Mutating a nanobody against SKA complex subunit 1

A phenylalanine sits at the end of a helix on this target, a large aromatic side chain just before the chain turns into a loop. Around it lie a glutamate and a lysine, a patch of small and greasy residues from a neighboring helix, and a third helix with a serine, a lysine and an isoleucine. The target is SKA complex subunit 1, from Amniota, part of a complex that helps chromosomes stay attached to spindle microtubules during cell division. The binder is a nanobody.

Target sequence: MRGRLTLAQINTTLQALHAAAASKYKILHQNPKSMPTAVCSLYHRFQEEETKETKGEIFVVEADLKEFTQLKMDKRFHTILNVLRHCQRVREVRGGRLVRYVLC

Starting nanobody: QVQLQESGGGLVQAGGSLRLSCTASGRTSDTLSMGWFRQAPGKDREFVAAIRLQLGTTDNAGSVKGRFTISRDNAKNTVYLQMNSLKPEDTAVYYCAAADSFRLRDEDKYKYWGQGTQVTVSS

Here is the predicted structure of the unmutated complex.
Amino acid sequence: MRGRLTLAQINTTLQALHAAAASKYKILHQNPKSMPTAVCSLYHRFQEEETKETKGEIFVVEADLKEFTQLKMDKRFHTILNVLRHCQRVREVRGGRLVRYVLC
Amino acid sequence: QVQLQESGGGLVQAGGSLRLSCTASGRTSDTLSMGWFRQAPGKDREFVAAIRLQLGTTDNAGSVKGRFTISRDNAKNTVYLQMNSLKPEDTAVYYCAAADSFRLRDEDKYKYWGQGTQVTVSS
């Protein structure tokens, strides 16, 4: 069965990607000594996920989408992601058994 | 280990406003979000609004968007729900809830619940 994508569905997914990134980088800009333990664990994970290829870029991983959004990582999501990659709004950077979605 | 106390409910005419408060006490150090759910008679409990305490980011149900505003005072361990332009369909028991998760709409993540406060909107 063939699914039809709308501009609204694509924009909703893109907005969710940016919202997840905003939450991640807001945590990264805080002092880890003033954080609850669970937030501090996220802070350290975000730092460990940085690579030379992502330095200076804004990126999220699947765990960030699960943590901060209601997105389902299903076939429609991946179809929308392919559209966003073709339109150069998202890049995928792979390494260390992790896919990083860089927002462009 | 977290206790929640709601206040601010009551009777109000349609078009009016109320402000609900919820204060958390006990072992609150791992609480990441707080929010409000409501239950009208004969209906399932539904999400209203929630806030990530450390981030300040919020989410509101579509039915209350633009009318209800959630906010926080972390120094007092308190969240507020400002309810404006109230309608009879907003009549419900409003429950404060707290979660050790940033997933705001997932009711099953909310482990601690208040006893509820009645909001009644008359036409």
């Amino acid at each position: 069965m063939r699914g039809r994508l709308t501009l609204a569905q694509i924009n909703t997914t893109l907005q969710a990607l940016h919202a997840a990134a905003a939450s991640k980088y807001k945590i990264l800009h805080q002092n880890p000594k003033s954080m609850p333990t669970a937030v501090c664990s996220l802070y350290h994970r975000f730092q460990e996920e940085e690579t030379k290829e992502t330095k200076g870029e804004i990126f999220v991983v699947e765990a960030d989408l699960k943590e901060f959004t209601q997105l389902k990582m299903d076939k429609r999501f991946h179809t929308i992601l392919n559209v966003l990659r073709h339109c150069q709004r998202v890049r995928e950077v792979r390494g260390g058994r992790l896919v990083r979605y860089v927002l462009c | 280990q977290v206790q929640l106390q709601e206040s601010g409910g009551g009777l109000v005419q349609a078009g009016g406003s109320l402000r609900l408060s919820c204060t958390a006490s006990g072992r609150t150090s791992d609480t990441l979000s707080m929010g409000w759910f409501r239950q009208a008679p004969g209906k399932d409990r539904e999400f209203v609004a929630a806030i990530r305490l450390q981030l300040g980011t919020t989410d509101n149900a579509g039915s209350v968007k633009g009318r209800f505003t959630i906010s926080r005072d972390n120094a007092k361990n308190t969240v507020y729900l400002q309810m404006n332009s109230l309608k009879p369909e907003d009549t419900a028991v409003y429950y404060c809830a707290a979660a050790d998760s940033f997933r705001l709409r997932d009711e099953d993540k909310y482990k601690y619940w208040g006893q509820g406060t009645q909001v009644t909107v008359s036409s």

Residue numbers simply count along each chain as shown, not by an antibody numbering scheme. Every structure here was modelled, and every verdict came from calculation, not from a measured affinity.

The phenylalanine is Phe68. In the starting model, the nanobody's Phe102, in CDR3, lay against the target's Val39, Leu42, Glu67 and Phe68. Its neighbor Arg103 hydrogen-bonded through its side chain to the backbone of Lys66 and Thr69, and Arg105 rested on Gln70. From CDR2, Arg52 bonded to the backbone of Phe68, Gln54 met Gln30 and Pro36, and Leu55 sat among Ser23, Lys26 and Ile27. Leu32, in CDR1, touched Ala38.

1. The first mutant carried p.Arg103Pro in CDR3, and it came out behind the starting design in the prediction. Arg103 had been bonding to the backbone of the target's Lys66 and Thr69, whereas the mutant's model gave no reliable view of Pro103. Proline is much smaller, so it probably could neither replace those bonds nor offer much surface in exchange. The starting design remained the working design.

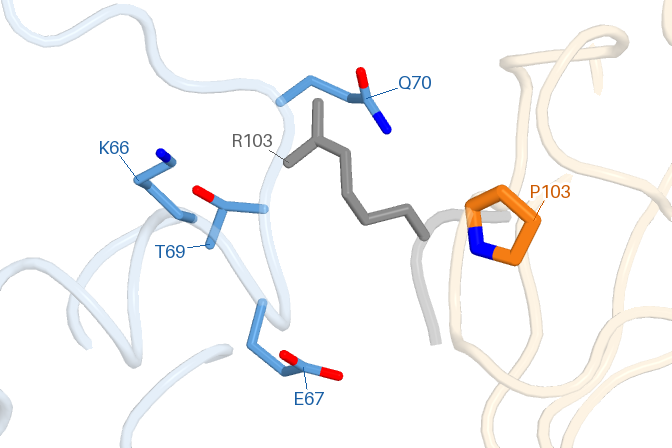
Close-up of p.Arg103Pro laid onto the earlier design's pose, with the old side chain in gray, the new one in orange and the target's Lys66, Glu67, Thr69 and Gln70 in blue. These views use one predicted model apiece and draw its polar contacts as dashes; some don't hold up in repeat predictions, and the text doesn't count them.

2. Next came p.Ser29Asn in CDR1, for which predicted affinity was essentially unchanged. Ser29 had only grazed the target's Pro36, and Asn29 did the same. Both side chains are small and polar, and neither seems to have had much to act on. The mutation was not kept.

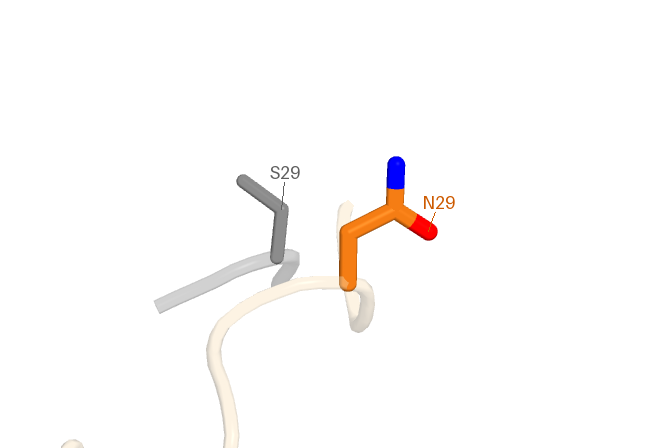
Close-up of p.Ser29Asn, with no target residue near enough to be drawn.

3. The mutation p.Leu55Met, in CDR2, was disfavored by the calculation. Leu55 had nestled against the target's Ser23, Lys26 and Ile27, with its own backbone bonded to Lys26. Those contacts could not be read with any assurance once methionine was in place. Both side chains are greasy, so polarity does not explain the loss; methionine's longer, more flexible shape may have suited this spot less well. Leu55 stayed.

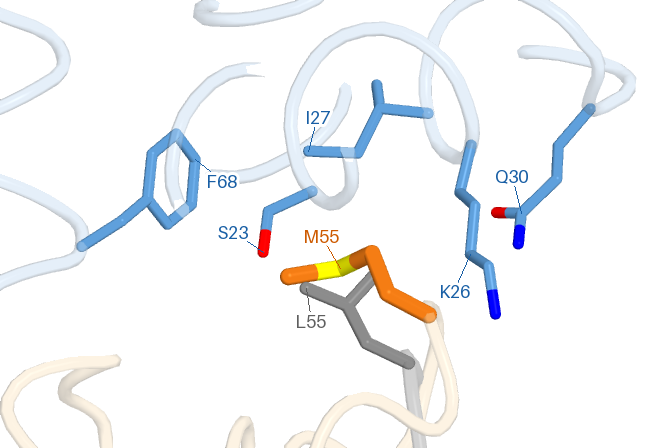
Close-up of p.Leu55Met, with the target's Ser23, Lys26, Ile27, Gln30 and Phe68.

4. With p.Arg52Lys, also in CDR2, the calculation saw no real difference from the working design. Arg52 had bonded to the backbone of the target's Phe68, while Lys52 bonded to Ser23 instead. Both residues are long and positively charged, which may be why one contact could stand in for the other. Arginine was retained.

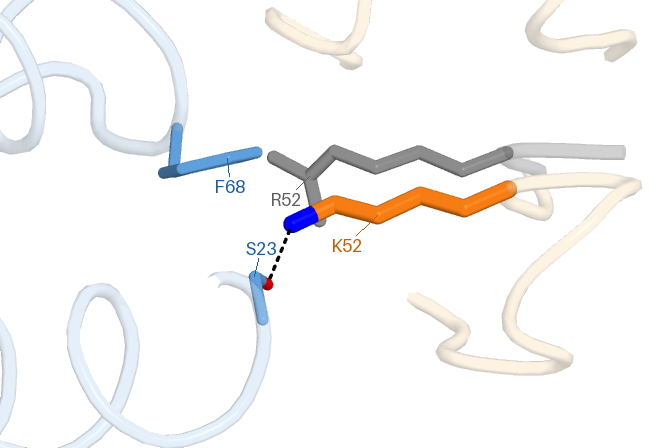
Close-up of p.Arg52Lys, with the target's Ser23 and Phe68.

5. A triple mutant in CDR3, p.Phe102His + p.Arg103Leu + p.Arg105Asn, was expected to enhance affinity, and it became the working design. His102 kept its contact with the target's Phe68 and added a hydrogen bond to Glu67, but gave up Val39 and Leu42. Leu103 traded arginine's bonds for greasy contact with Phe68 and Thr69, and Asn105 bonded to Gln70. Elsewhere, the unchanged Arg52 gained a bond to Ser23. Leucine beside Phe68 is a sensible greasy match, but the three changes arrived together, so none can be credited alone.

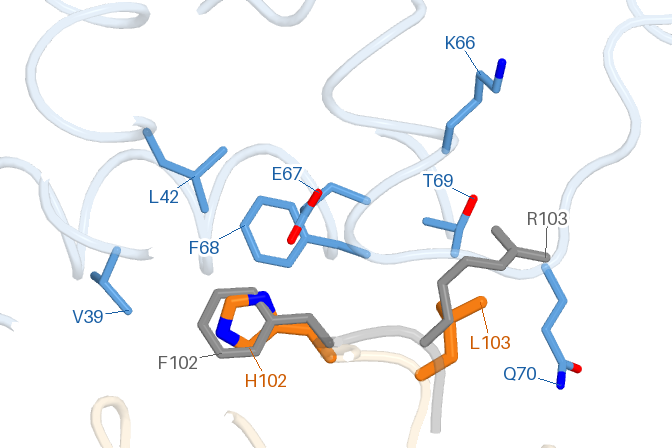
Close-up of p.Phe102His and p.Arg103Leu, with the target's Val39, Leu42, Lys66, Glu67, Phe68, Thr69 and Gln70.

6. Then p.Asp106Leu, at the next position along CDR3, was tried; predicted affinity was far lower. Asp106 had only brushed the target's Gln70, and Leu106 had no dependable placement. The mutation swapped a negative charge for a greasy side chain, yet so slight a contact does not account for so large a drop. Asp106 was kept.

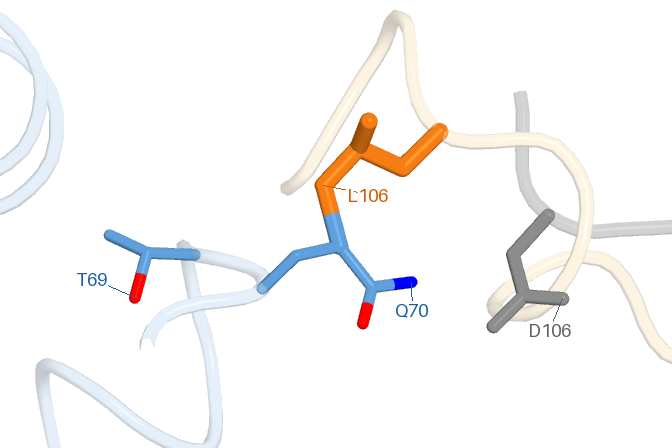
Close-up of p.Asp106Leu, with the target's Thr69 and Gln70.

7. The mutant p.Gln54Glu + p.Leu55Phe + p.Leu103Phe fell far behind the working design in the prediction. Gln54 had bonded to the target's Gln30 through both backbone and side chain and rested on Met35 and Val39. Leu55 had held its place by Ser23, Lys26 and Ile27, and Leu103 had lain on Phe68 and Thr69. None of the three replacements could be placed with assurance. Two added bulk and one added a negative charge, any of which may have hurt, but the trial cannot separate them. The working design was unchanged.

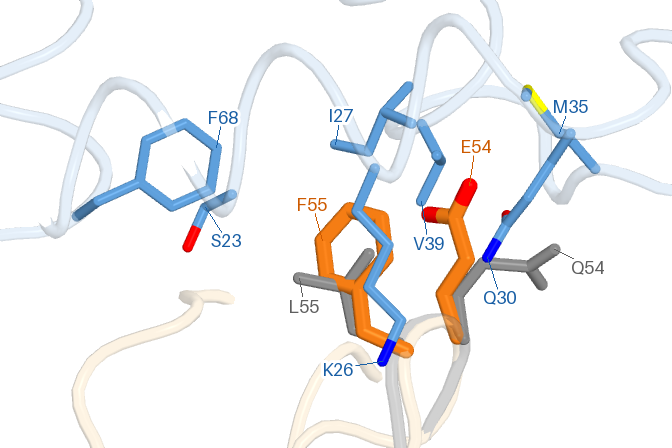
Close-up of p.Leu55Phe and p.Gln54Glu laid onto the earlier design's pose, with the target's Ser23, Lys26, Ile27, Gln30, Met35, Val39 and Phe68.

8. Another triple, p.Leu32Tyr + p.His102Asp + p.Leu103Phe, was strongly disfavored by the calculation. Leu32 had made only light contact with the target's Ala38, Val39 and Glu67. His102 had bonded to Glu67 and touched Phe68, while Leu103 had covered Phe68 and Thr69. The new contacts were too uncertain to interpret. Asp102 would bring a negative charge toward the negative Glu67, a plausible source of repulsion, though the other two mutations may have contributed. All three were dropped.

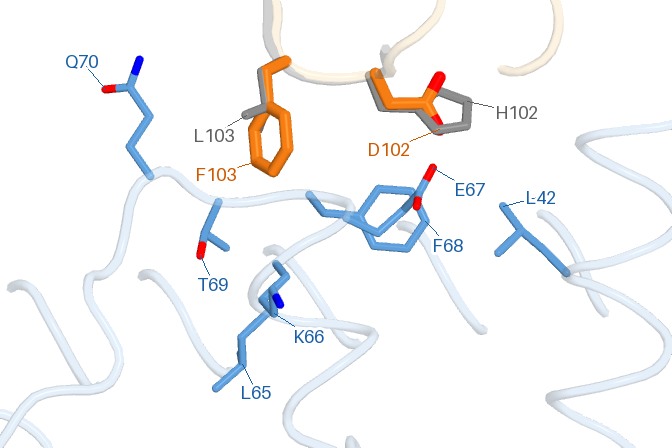
Close-up of p.His102Asp and p.Leu103Phe laid onto the earlier design's pose, with the target's Leu42, Leu65, Lys66, Glu67, Phe68, Thr69 and Gln70.

9. The combination p.Arg52Lys + p.His102Lys + p.Asp106Ser was expected to reduce affinity greatly. Before it, Arg52 had bonded to the target's Ser23, His102 to Glu67, and Asp106 had skimmed Gln70; afterward, no contact at these positions was trustworthy. Lys102 carries a charge opposite to that of Glu67, so attraction between charges was evidently not enough to rescue the mutant. The contacts do not show which change did the harm, and the working design stood.

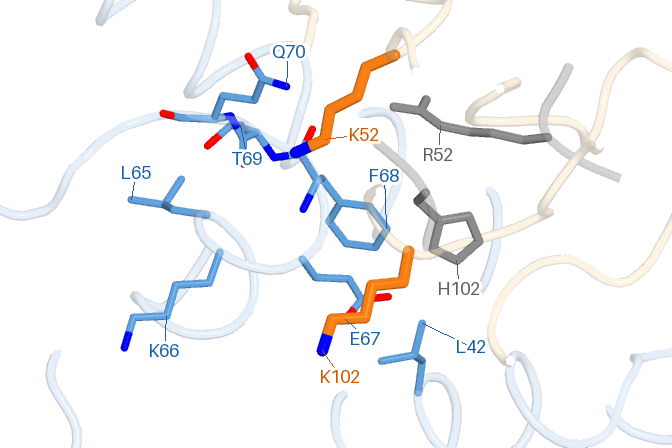
Close-up of p.His102Lys and p.Arg52Lys, with the target's Leu42, Leu65, Lys66, Glu67, Phe68, Thr69 and Gln70.

10. In CDR2, p.Thr57Gln was favored by the calculation and was carried forward. Thr57 had just reached the target's Lys26, whereas Gln57 made a hydrogen bond to Ser23. Glutamine is longer and still polar, which probably let it use a partner that threonine had not. His102 also came to rest more fully on Glu67.

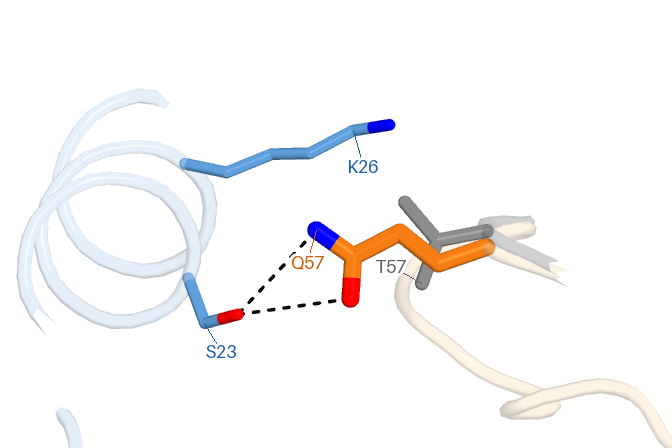
Close-up of p.Thr57Gln, with the target's Ser23 and Lys26.

11. The same position was then changed again, by p.Gln57Tyr, and predicted affinity was much lower. The bond from Gln57 to the target's Ser23 had no dependable replacement in the model. Tyrosine can also form hydrogen bonds, so its bulky aromatic ring is the likelier problem. Gln57 remained.

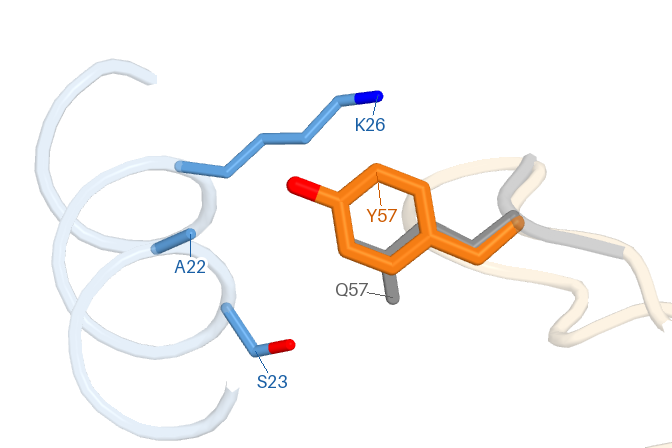
Close-up of p.Gln57Tyr laid onto the earlier design's pose, with the target's Ala22, Ser23 and Lys26.

12. The mutation p.Asp106Leu was repeated, now with Gln57 in the background, and it again came out far behind in the prediction. As before, Asp106 had barely met the target's Gln70, and Leu106 could not be located firmly. The direct contacts still do not explain the size of the drop. Asp106 stayed in the working design.

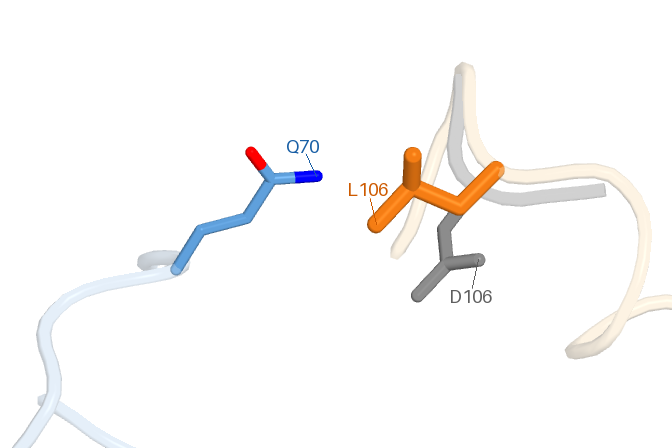
Close-up of p.Asp106Leu laid onto the earlier design's pose, with the target's Gln70.

13. For p.Gln54Leu + p.His102Phe + p.Leu103Ser, predicted affinity was lower. Leu54 still touched the target's Gln30 and Val39 but lost the bond to Gln30. Phe102 reached Ile27, Val39, Glu67 and Phe68, while Ser103 gave up Phe68 and Thr69 and merely neared Gln70. Nearby, Leu32 gained Val39 and Leu55 lost Ile27. The small, polar serine may have left Phe68 less well covered, but the mutations were not tested apart here. None was kept.

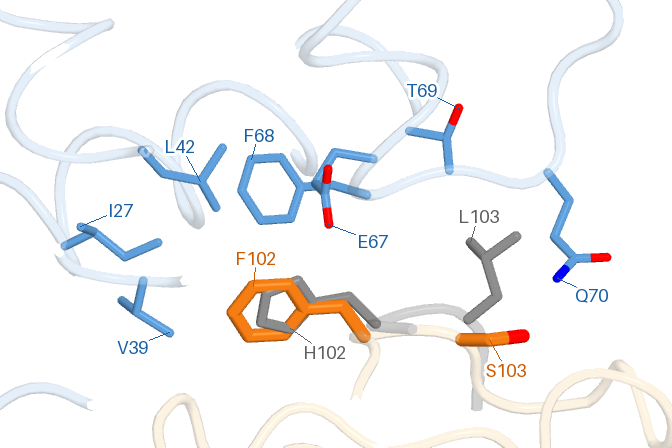
Close-up of p.His102Phe and p.Leu103Ser, with the target's Ile27, Val39, Leu42, Glu67, Phe68, Thr69 and Gln70.

14. On its own, p.His102Phe came out ahead in the prediction and entered the working design. His102's hydrogen bond to the target's Glu67 was lost, but Phe102 lay against Leu42, Glu67 and Phe68. The larger greasy contact probably outweighed the missing bond. This restored the starting residue, now beside Leu103, Asn105 and Gln57.

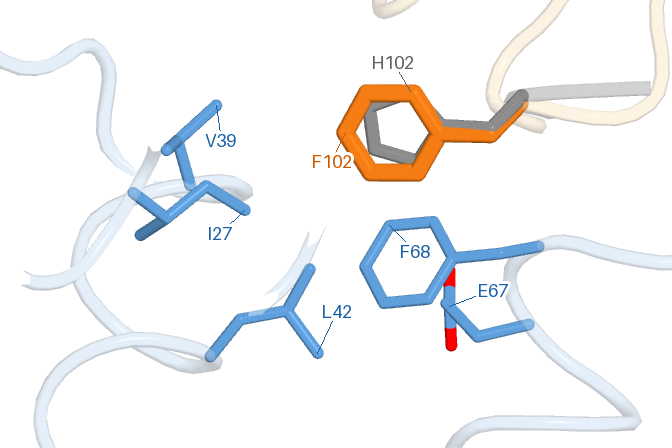
Close-up of p.His102Phe, with the target's Ile27, Val39, Leu42, Glu67 and Phe68.

15. The mutation p.Leu103Ala was disfavored by the calculation. Leu103 had covered the target's Phe68 and Thr69, and Ala103 held no lasting contact with the target. Alanine is greasy too, but probably too small to fill the same space. Leu103 was retained.

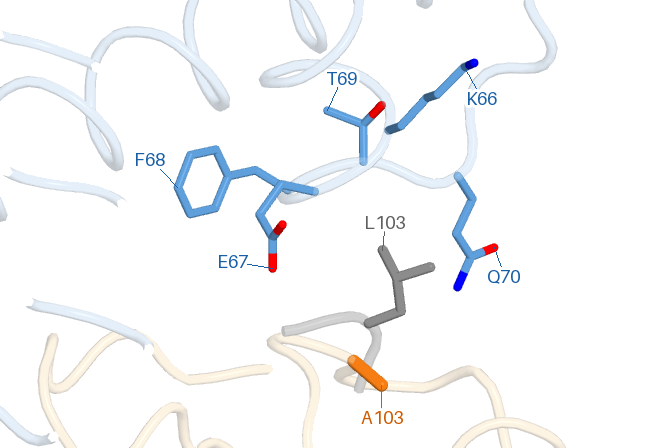
Close-up of p.Leu103Ala, with the target's Lys66, Glu67, Phe68, Thr69 and Gln70.

16. The mutant p.Arg52Gly + p.Gln57Asn + p.Phe102His was predicted to bind far more weakly. Arg52 had bonded to the target's Ser23 and to the backbone of Phe68, Gln57 had also bonded to Ser23, and Phe102 had lain on Leu42, Glu67 and Phe68. No replacement had a reliable position. Glycine has no side chain to bond with, and asparagine is shorter than glutamine, so lost reach may have mattered, but the blame cannot be divided. The working design was left as it was.

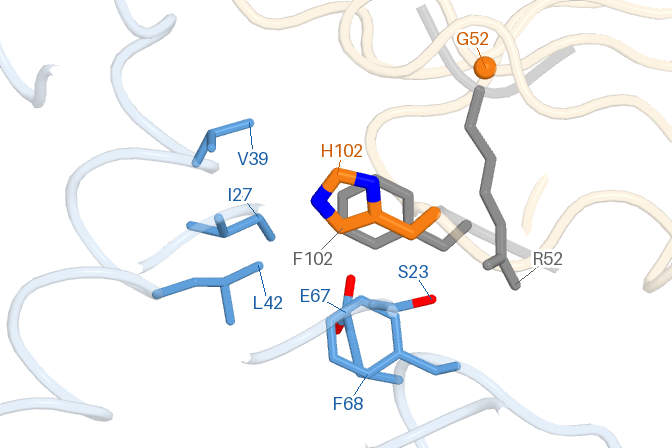
Close-up of p.Phe102His and p.Arg52Gly, with the target's Ser23, Ile27, Val39, Leu42, Glu67 and Phe68.

The best design was therefore the one reached with p.His102Phe. It differed from the start by p.Thr57Gln + p.Arg103Leu + p.Arg105Asn, and its predicted affinity was far higher than the starting design's, although the modelled interface earned only moderate confidence.

Final nanobody: QVQLQESGGGLVQAGGSLRLSCTASGRTSDTLSMGWFRQAPGKDREFVAAIRLQLGQTDNAGSVKGRFTISRDNAKNTVYLQMNSLKPEDTAVYYCAAADSFLLNDEDKYKYWGQGTQVTVSS

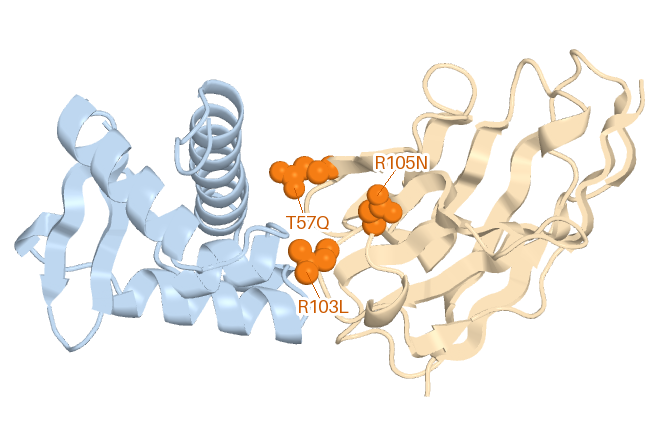
The whole final complex, with the target in pale blue, the nanobody in pale orange and the side chains that differ from the start as orange spheres.

What did this target want from a binder? Around the target's Phe68, the predictions favored greasy side chains of the right size. Phenylalanine at 102 was preferred to histidine once Leu103, Asn105 and Gln57 were present, while aspartate and lysine there appeared only in losing combinations. At 103, leucine did better than alanine in a direct test; proline had fared worse than the original arginine, and phenylalanine and serine also belonged to mutants that lost.

Along the helix bearing Ser23 and Lys26, the predictions favored a compact greasy residue at 55, where leucine beat methionine, and a long polar one at 57, where glutamine beat both threonine and tyrosine. A long, positively charged side chain suited 52: lysine alone matched arginine in the starting design, though it was not tested alone later. Glutamine at 54 was best left in place, since its bonds to the target's Gln30 were lost or unclear in both mutants that changed it, each of which carried other mutations too.

Two positions call for more caution. Asparagine at 105 was part of a winning trio but was never isolated. Asp106 hardly touched the target, yet leucine there was heavily penalized twice, so the predictions favored leaving it alone even though the contacts do not say why.